The target is cytidine deaminase.

Target sequence: MTVINKFVLMEQAKKVLKNAYCPYSKFPVGAAILFKDGKVITGANIENVSFGVTNCAERSAIFYGASQGYRKGDILAIAVAGETEDYLPPCNICRQVMVEFCEPDTLVFLLNGKGNILELRLEELVPYSFSSLEM

Starting minibinder: MEYFIYRASRADYEENIKFAKYMLREYAKDPRKRRLALEAIRLSREAIKNGDYSSETFDRVIDLLDEVMQ

Predicted complex (target, then binder):
Amino acid sequence: MTVINKFVLMEQAKKVLKNAYCPYSKFPVGAAILFKDGKVITGANIENVSFGVTNCAERSAIFYGASQGYRKGDILAIAVAGETEDYLPPCNICRQVMVEFCEPDTLVFLLNGKGNILELRLEELVPYSFSSLEM
Amino acid sequence: MEYFIYRASRADYEENIKFAKYMLREYAKDPRKRRLALEAIRLSREAIKNGDYSSETFDRVIDLLDEVMQ
């Protein structure tokens, strides 16, 4: 049975920040996905001058995992790291992609500038936006 | 001026020990990874015993566990 360590998974999300392609925002973001088989897949944000084509870190990792054969029910946890003072929640598009490939009880770890990790379940992010959470 | 740094807790070290023990089972036949996991356990237990909640010691433990994953 795979054991989750939020600190180790977050470290892997941080490590991929250097691979971000973010010339427009100047904000690198990294994500790490822990699968139930213990494998970790990472992704960084890949921006485009056309904002609709920009691919966020979470989607980069999820799409690579799906290309490797992973499907809904295979994801145990997702960590998202950025170089921001406050927690960096997934955008609405990424939340929709997460719903496609994750369960309501999939863990989501967000990072702030102090190094604190906020632990959420996916169902706390979707379908009821952050406006329904006491944070 | 004080810099905001993550401060570990006893519970955080205990979570890392649990994870390191899991790593010992997963990498039973890999002496290098076993040594890393055992050192992470030793450092975590020593930190708890000494009341050492510094980010330096905690980051050292996380580095060891991350290296096990490689």

Nothing here is measured experimentally; the structures and the effects on binding are all computational predictions.

Round 1 changes Asp12 to Leu in the binder's first helix. Bearing this mutation, the binder is predicted to bind less strongly than its parent, the best design so far, which for now is the starting sequence. Leu replaces a carboxylate with a hydrocarbon of similar shape, but neither version is placed reliably on the target, so contacts can't explain the drop.

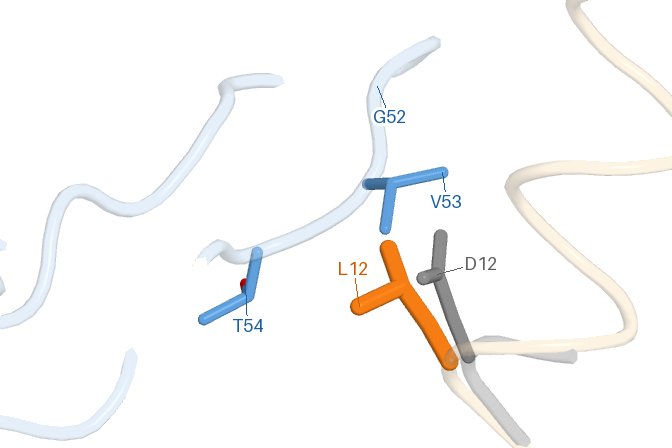
Asp12 to Leu near target Gly52, Val53 and Thr54, with the parent overlaid on the new pose, the old side chain gray, the new one orange and target residues blue. Throughout, dashed lines are the polar contacts of just the one model drawn; the discussion ignores those that don't recur across predictions.

Round 2, Asp12 to Tyr, probably gives a worse binder, going by the prediction. An aromatic ring with a polar hydroxyl doesn't seem to substitute for the small acid either, and the pose remains uncertain.

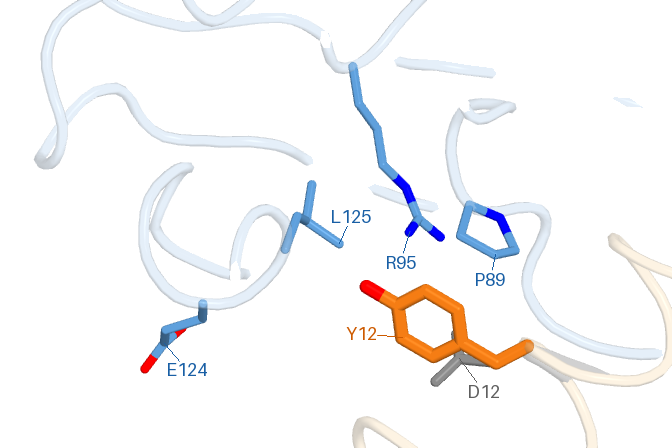
Asp12 to Tyr, with the parent overlaid on the new pose, near target Pro89, Arg95, Glu124 and Leu125.

Following Tyr22 to Gln in round 3, the complex shows impaired predicted binding. This removes a broad ring farther along the binder's first helix while keeping a hydrogen-bonding group. There is no dependable pose to show what is lost.

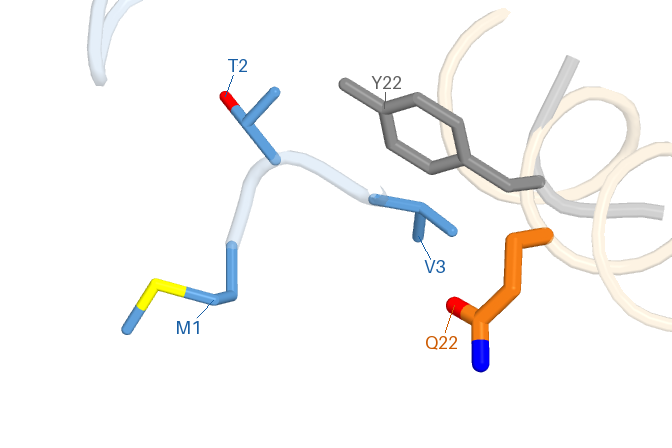
Tyr22 to Gln beside target Met1, Thr2 and Val3.

With Asp12 changed to Ile in round 4, the binder is expected to hold the target less tightly. The geometry is still unresolved, but Leu, Tyr and Ile together suggest that this position prefers something small or charged to hydrophobic bulk.

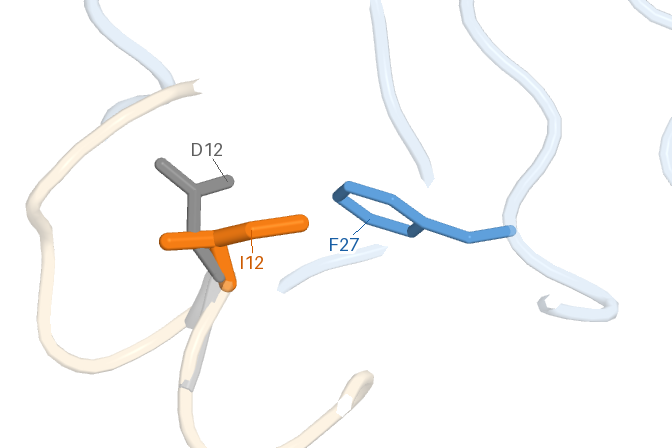
Asp12 to Ile, with the parent overlaid on the new pose, near target Phe27.

Round 5 takes Asp66 to His in the binder's third helix, and the computed verdict is probably a worse binder. A negative charge gives way to a mostly neutral ring, though without a trustworthy complex I can't tie that to a contact.

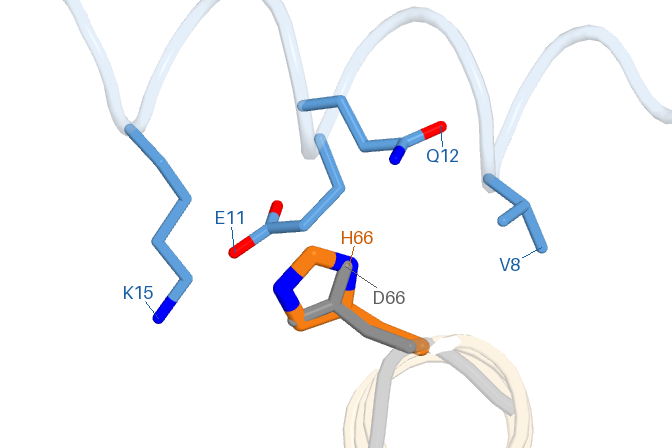
Asp66 to His beside target Val8, Glu11, Gln12 and Lys15.

After Tyr22 to Ser in round 6, modelled binding is weaker. Both smaller polar replacements at this position fall short, hinting that the ring is useful, although the placement is again uncertain. The starting sequence remains the parent.

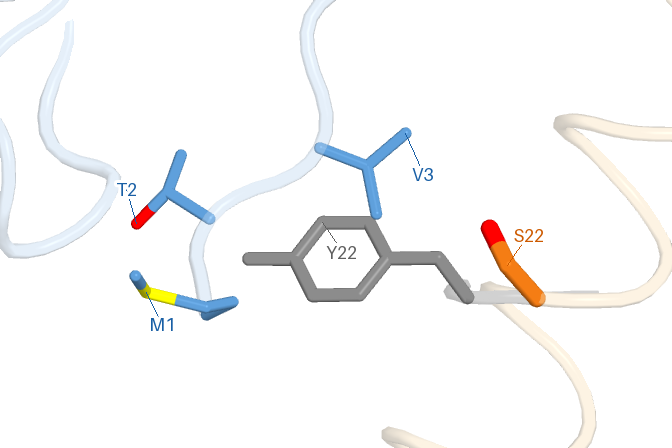
Tyr22 to Ser beside target Met1, Thr2 and Val3.

Carrying Met69 to Gln in round 7, the binder is predicted to bind more strongly. It now has a credible pose, with Gln69, near the end of the third helix, just grazing target Val8, Gln12 and Val40. A polar amide may suit this rim position better than Met does, but such light contact hardly explains the gain. This becomes the parent.

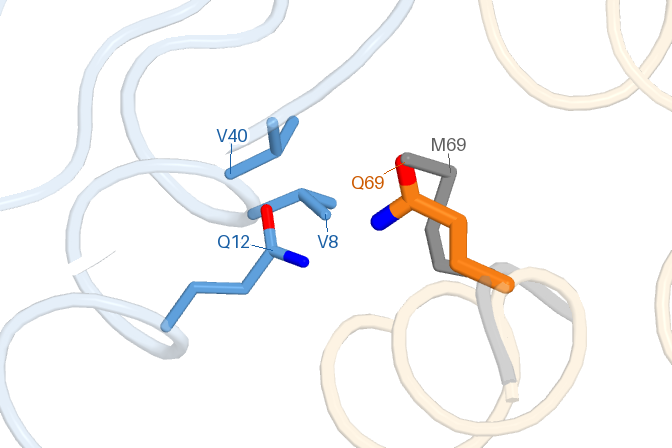
Met69 to Gln beside target Val8, Gln12 and Val40.

Round 8 is Ile5 to Asp in the binder's N-terminal loop, and the prediction points to a better binder. Ile5 has no consistent partner, whereas Asp5 brushes target Lys114, and binder Phe4 stops resting against that lysine. Trading a hydrophobic residue for an acid near a positive charge plausibly helps, though the contact is marginal. Asp5 carries forward.

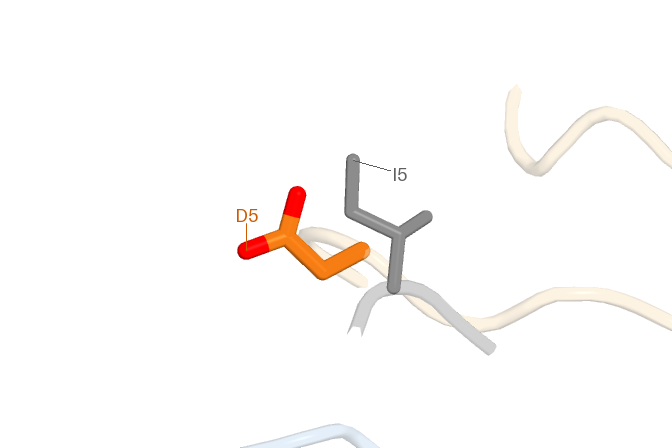
Ile5 to Asp, with no target residue close enough to be drawn.

Following Asp12 to Leu in round 9, now on the updated parent, predicted binding falls sharply. In the parent, Asp12 lies against target Phe7; with Leu, the binder no longer has a reliable pose. Leu looks like a natural partner for a phenyl ring, so the result suggests that Asp's size or polarity supplies something beyond simple packing.

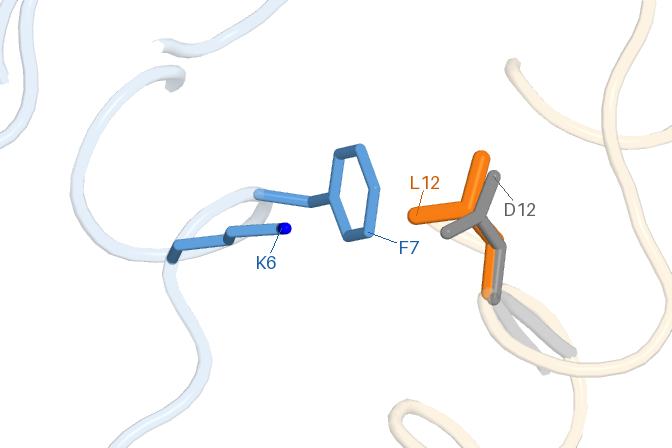
Asp12 to Leu, overlaid on the parent's pose, beside target Lys6 and Phe7.

Round 10 combines Met1 to Ser with Asn16 to Thr. Bearing both, the binder is predicted to bind far less strongly. The parent's Met1 only skims target Glu11 and Lys14, while Asn16, in the first helix, hydrogen-bonds to target Asn5. The variant can't be placed with confidence. I suspect the shorter, branched Thr fails to keep that bond, but this pairing doesn't isolate it.

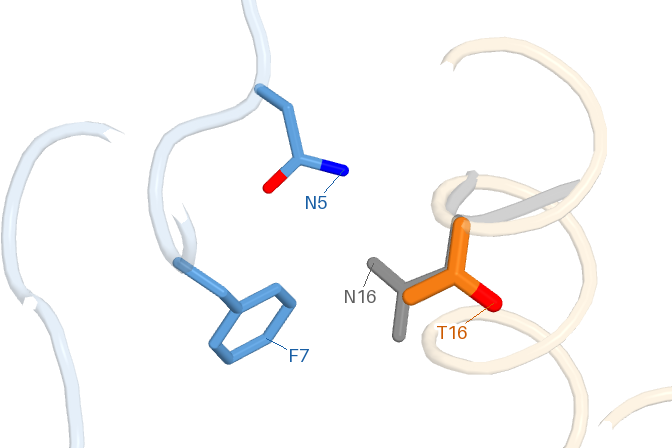
Asn16 to Thr, overlaid on the parent's pose, beside target Asn5 and Phe7.

Round 11, Asn16 to Tyr alone, is computed to be a much worse binder. The well-defined pose disappears again, which shows that position 16 is sensitive by itself. Tyr's hydroxyl probably sits too far out to reproduce the amide's hydrogen bond with target Asn5.

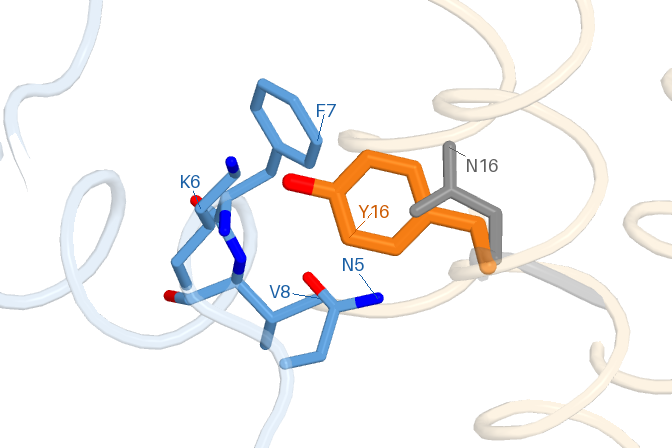
Asn16 to Tyr, overlaid on the parent's pose, beside target Asn5, Lys6, Phe7 and Val8.

After Asp63 to Tyr in round 12, predicted binding is essentially unchanged. Asp63, on the binder's third helix, sits near the like charge of target Glu11, and Tyr63 makes no lasting contact. You might expect removing that repulsion to pay, but it may cost little to begin with. The parent keeps Asp63.

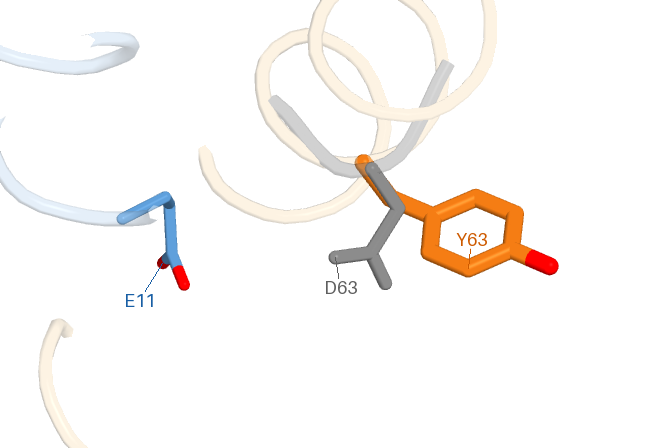
Asp63 to Tyr beside target Glu11.

With Asp12 to Gly and Leu65 to Pro in round 13, the binder is expected to bind much more weakly. In the parent these residues lean on target Phe7 and Val8 respectively, and the variant has no convincing pose. Gly tends to loosen a helix, and Pro breaks its backbone hydrogen bonding, so either mutation could damage the fold as well as the packing.

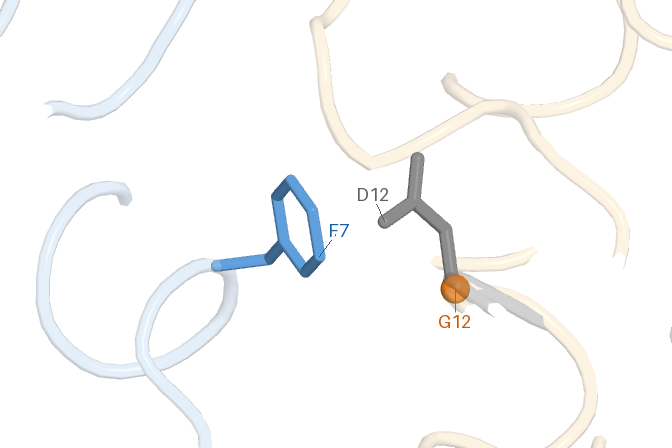
Asp12 to Gly, overlaid on the parent's pose, beside target Phe7.

Round 14 pairs Lys18 to Phe with Phe19 to Tyr, and the prediction is a far worse binder. Both first-helix residues originally pack against target Val3, and Phe19 also meets Asn5 and Val8. Afterward the placement is uncertain. Burying a new hydroxyl among valines could be costly, but the added ring at position 18 could also be responsible.

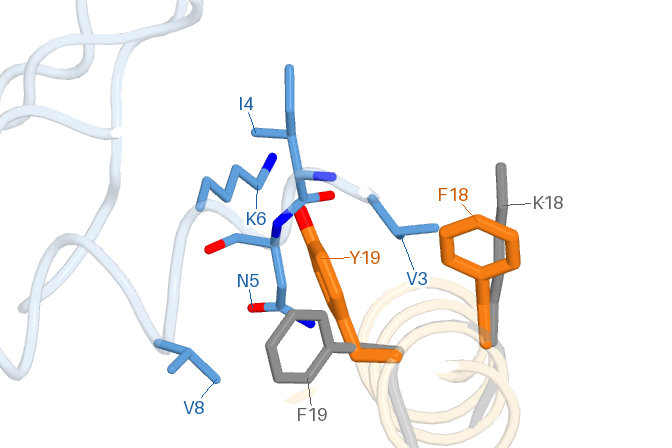
Lys18 to Phe and Phe19 to Tyr, overlaid on the parent's pose, near target Val3, Asn5 and Val8.

Following Met1 to Ser and Asp66 to Leu in round 15, the complex shows improved predicted binding. Ser1 drops Met's faint contacts with target Glu11 and Lys14. Asp66 packs against target Glu11 and forms a salt bridge with Lys15, whereas Leu66 settles across Val8, Glu11 and Gln12.

My reading is that covering the valine and the carbon stems of those polar side chains outweighs the ion pair. His, tried on the starting sequence, is more polar and may fit that surface poorly. Still, neither of this round's mutations is tested alone, and both carry forward.

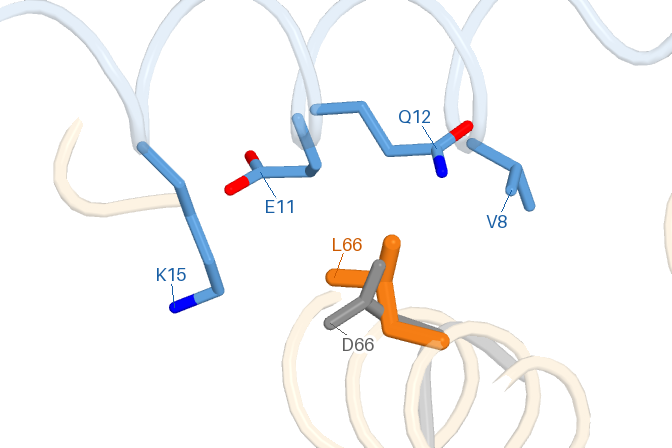
Asp66 to Leu beside target Val8, Glu11, Gln12 and Lys15.

Bearing Glu2 to Asn in round 16, the binder has about the same predicted affinity. Neither residue at this loop position engages the target steadily, which fits a neutral result. Binder Leu66 loses its contact with target Glu11 at no evident cost. The parent stays as it is.

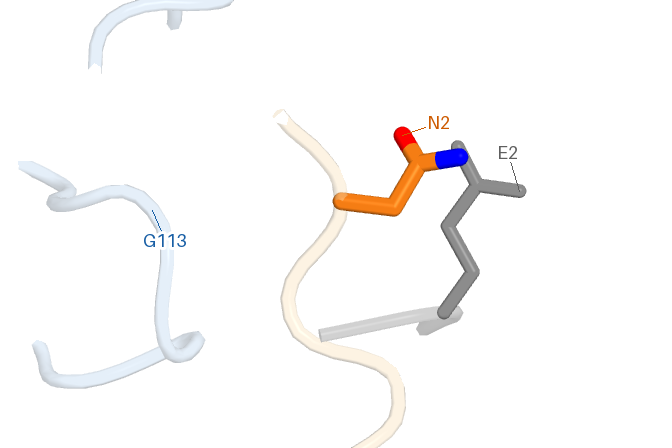
Glu2 to Asn, with the parent overlaid on the new pose, near target Gly113.

Round 17 brings Lys18 to Arg and Glu26 to Lys, together probably a better binder according to the calculation. Arg18 gives up the lysine's packing against target Val3, and Lys26 just reaches target Gly38, where Glu26 has no regular partner.

The bigger change is elsewhere on the first helix. Binder Glu15 now packs against target Asn5 and makes both a salt bridge with Lys6 and a hydrogen bond to its backbone. The benefit may therefore be indirect, and it can't be assigned to either mutation. Both join the parent.

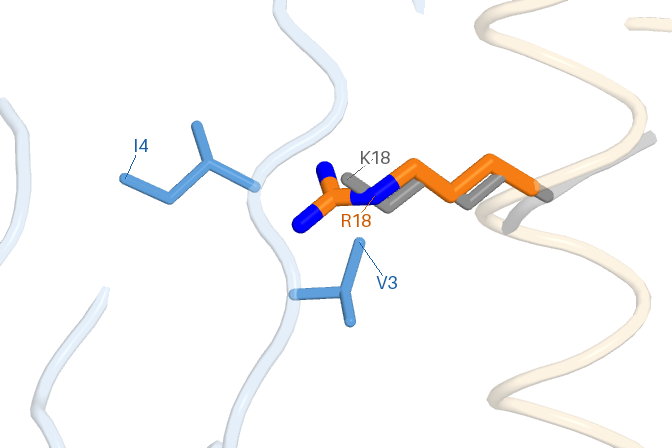
Lys18 to Arg beside target Val3 and Ile4.

After Asn16 to Ile in round 18, modelled binding is impaired. Ile's side chain can't hydrogen-bond and makes only glancing contact with target Asn5. Neighboring binder Glu15 also loses its interactions with target Asn5 and Lys6, suggesting that Asn16 helps hold this whole polar patch in register. Asn16 stays.

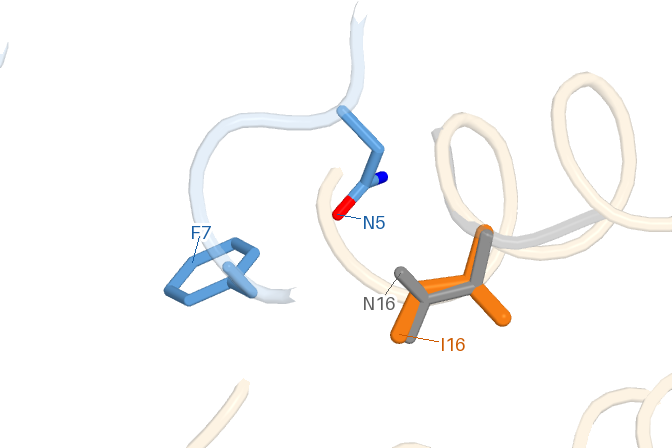
Asn16 to Ile beside target Asn5 and Phe7.

With Phe4 changed to Tyr in round 19, the binder is predicted to bind more tightly. In the current parent's model, this loop Phe is back against target Lys114. Tyr4 instead nestles against target Lys14, Glu83 and Leu111, hydrogen-bonds to the backbone of Gly82, and forms a backbone-to-backbone hydrogen bond with Gly113.

Binder Tyr3, Tyr6 and Leu66 also gain packing against target Thr84, Asn116 and Lys15, respectively. The added hydroxyl plausibly anchors the ring in a spot that seats the whole loop better. Tyr4 is kept.

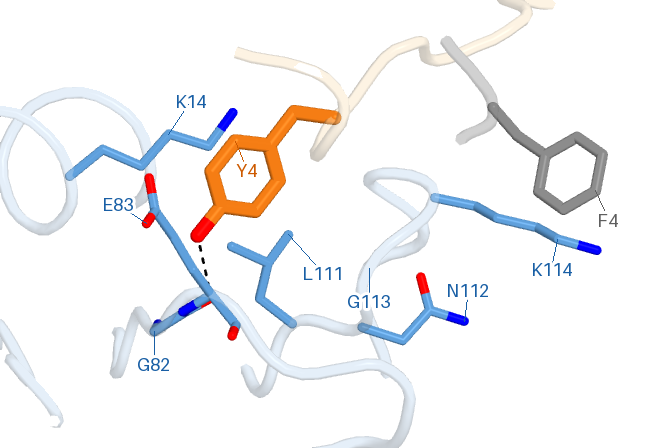
Phe4 to Tyr, with the parent overlaid on the new pose, near target Lys14, Gly82, Glu83, Leu111, Gly113 and Lys114.

The best design overall carries Met1 to Ser, Phe4 to Tyr, Ile5 to Asp, Lys18 to Arg, Glu26 to Lys, Asp66 to Leu and Met69 to Gln. Its predicted binding is far better than the start's, and its interface is modelled with confidence.

Final sequence: SEYYDYRASRADYEENIRFAKYMLRKYAKDPRKRRLALEAIRLSREAIKNGDYSSETFDRVIDLLLEVQQ

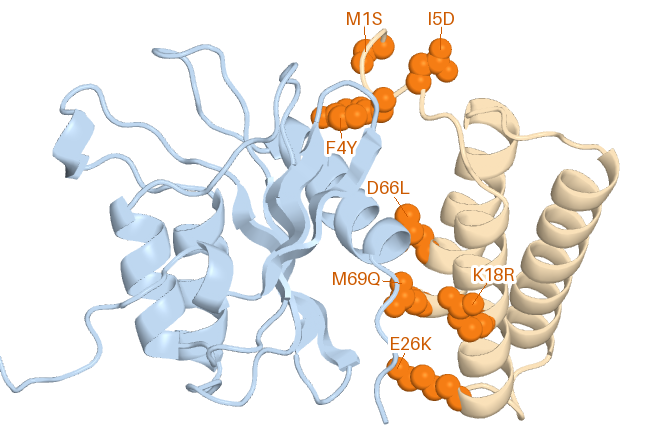
The whole final complex, with the target pale blue, the binder pale orange and side chains that differ from the start as orange spheres.

For this target, the predictions favor a hydrophobic binder face over the N-terminal segment and the helix that follows it. On the binder's first helix, keep aromatic Phe19 against target Val3, Asn5 and Val8, and Tyr22 against Thr2 and Val3. On the third helix, Phe58, Ile62 and Leu65 cover target Phe7 and Val8, and Leu66 extends that cover to Glu11, Gln12 and Lys15. Some of these roles rest on the modelled structure alone, since Phe58 and Ile62 are never varied.

The predictions also favor specific polar residues beside that face: Asp12 against target Phe7, Glu15 paired with target Lys6, and Asn16 bonded to target Asn5. In the binder's loop, Tyr3, Tyr4 and Tyr6 engage the target loops around Glu83 and Gly113, with position 4 preferring a ring that can also hydrogen-bond. At the edges, polar Asp5 and Gln69 do better than the hydrophobic residues they replace.

They disfavor hydrophobic or bulky replacements at binder positions 12 and 16, and small polar ones at 22. Helix-breaking residues at 12 and 65 and the combination of Phe18 with Tyr19 also fare badly, though only tested as pairs. Removing the charge at Glu2 or Asp63 brings no predicted gain with the residues tried.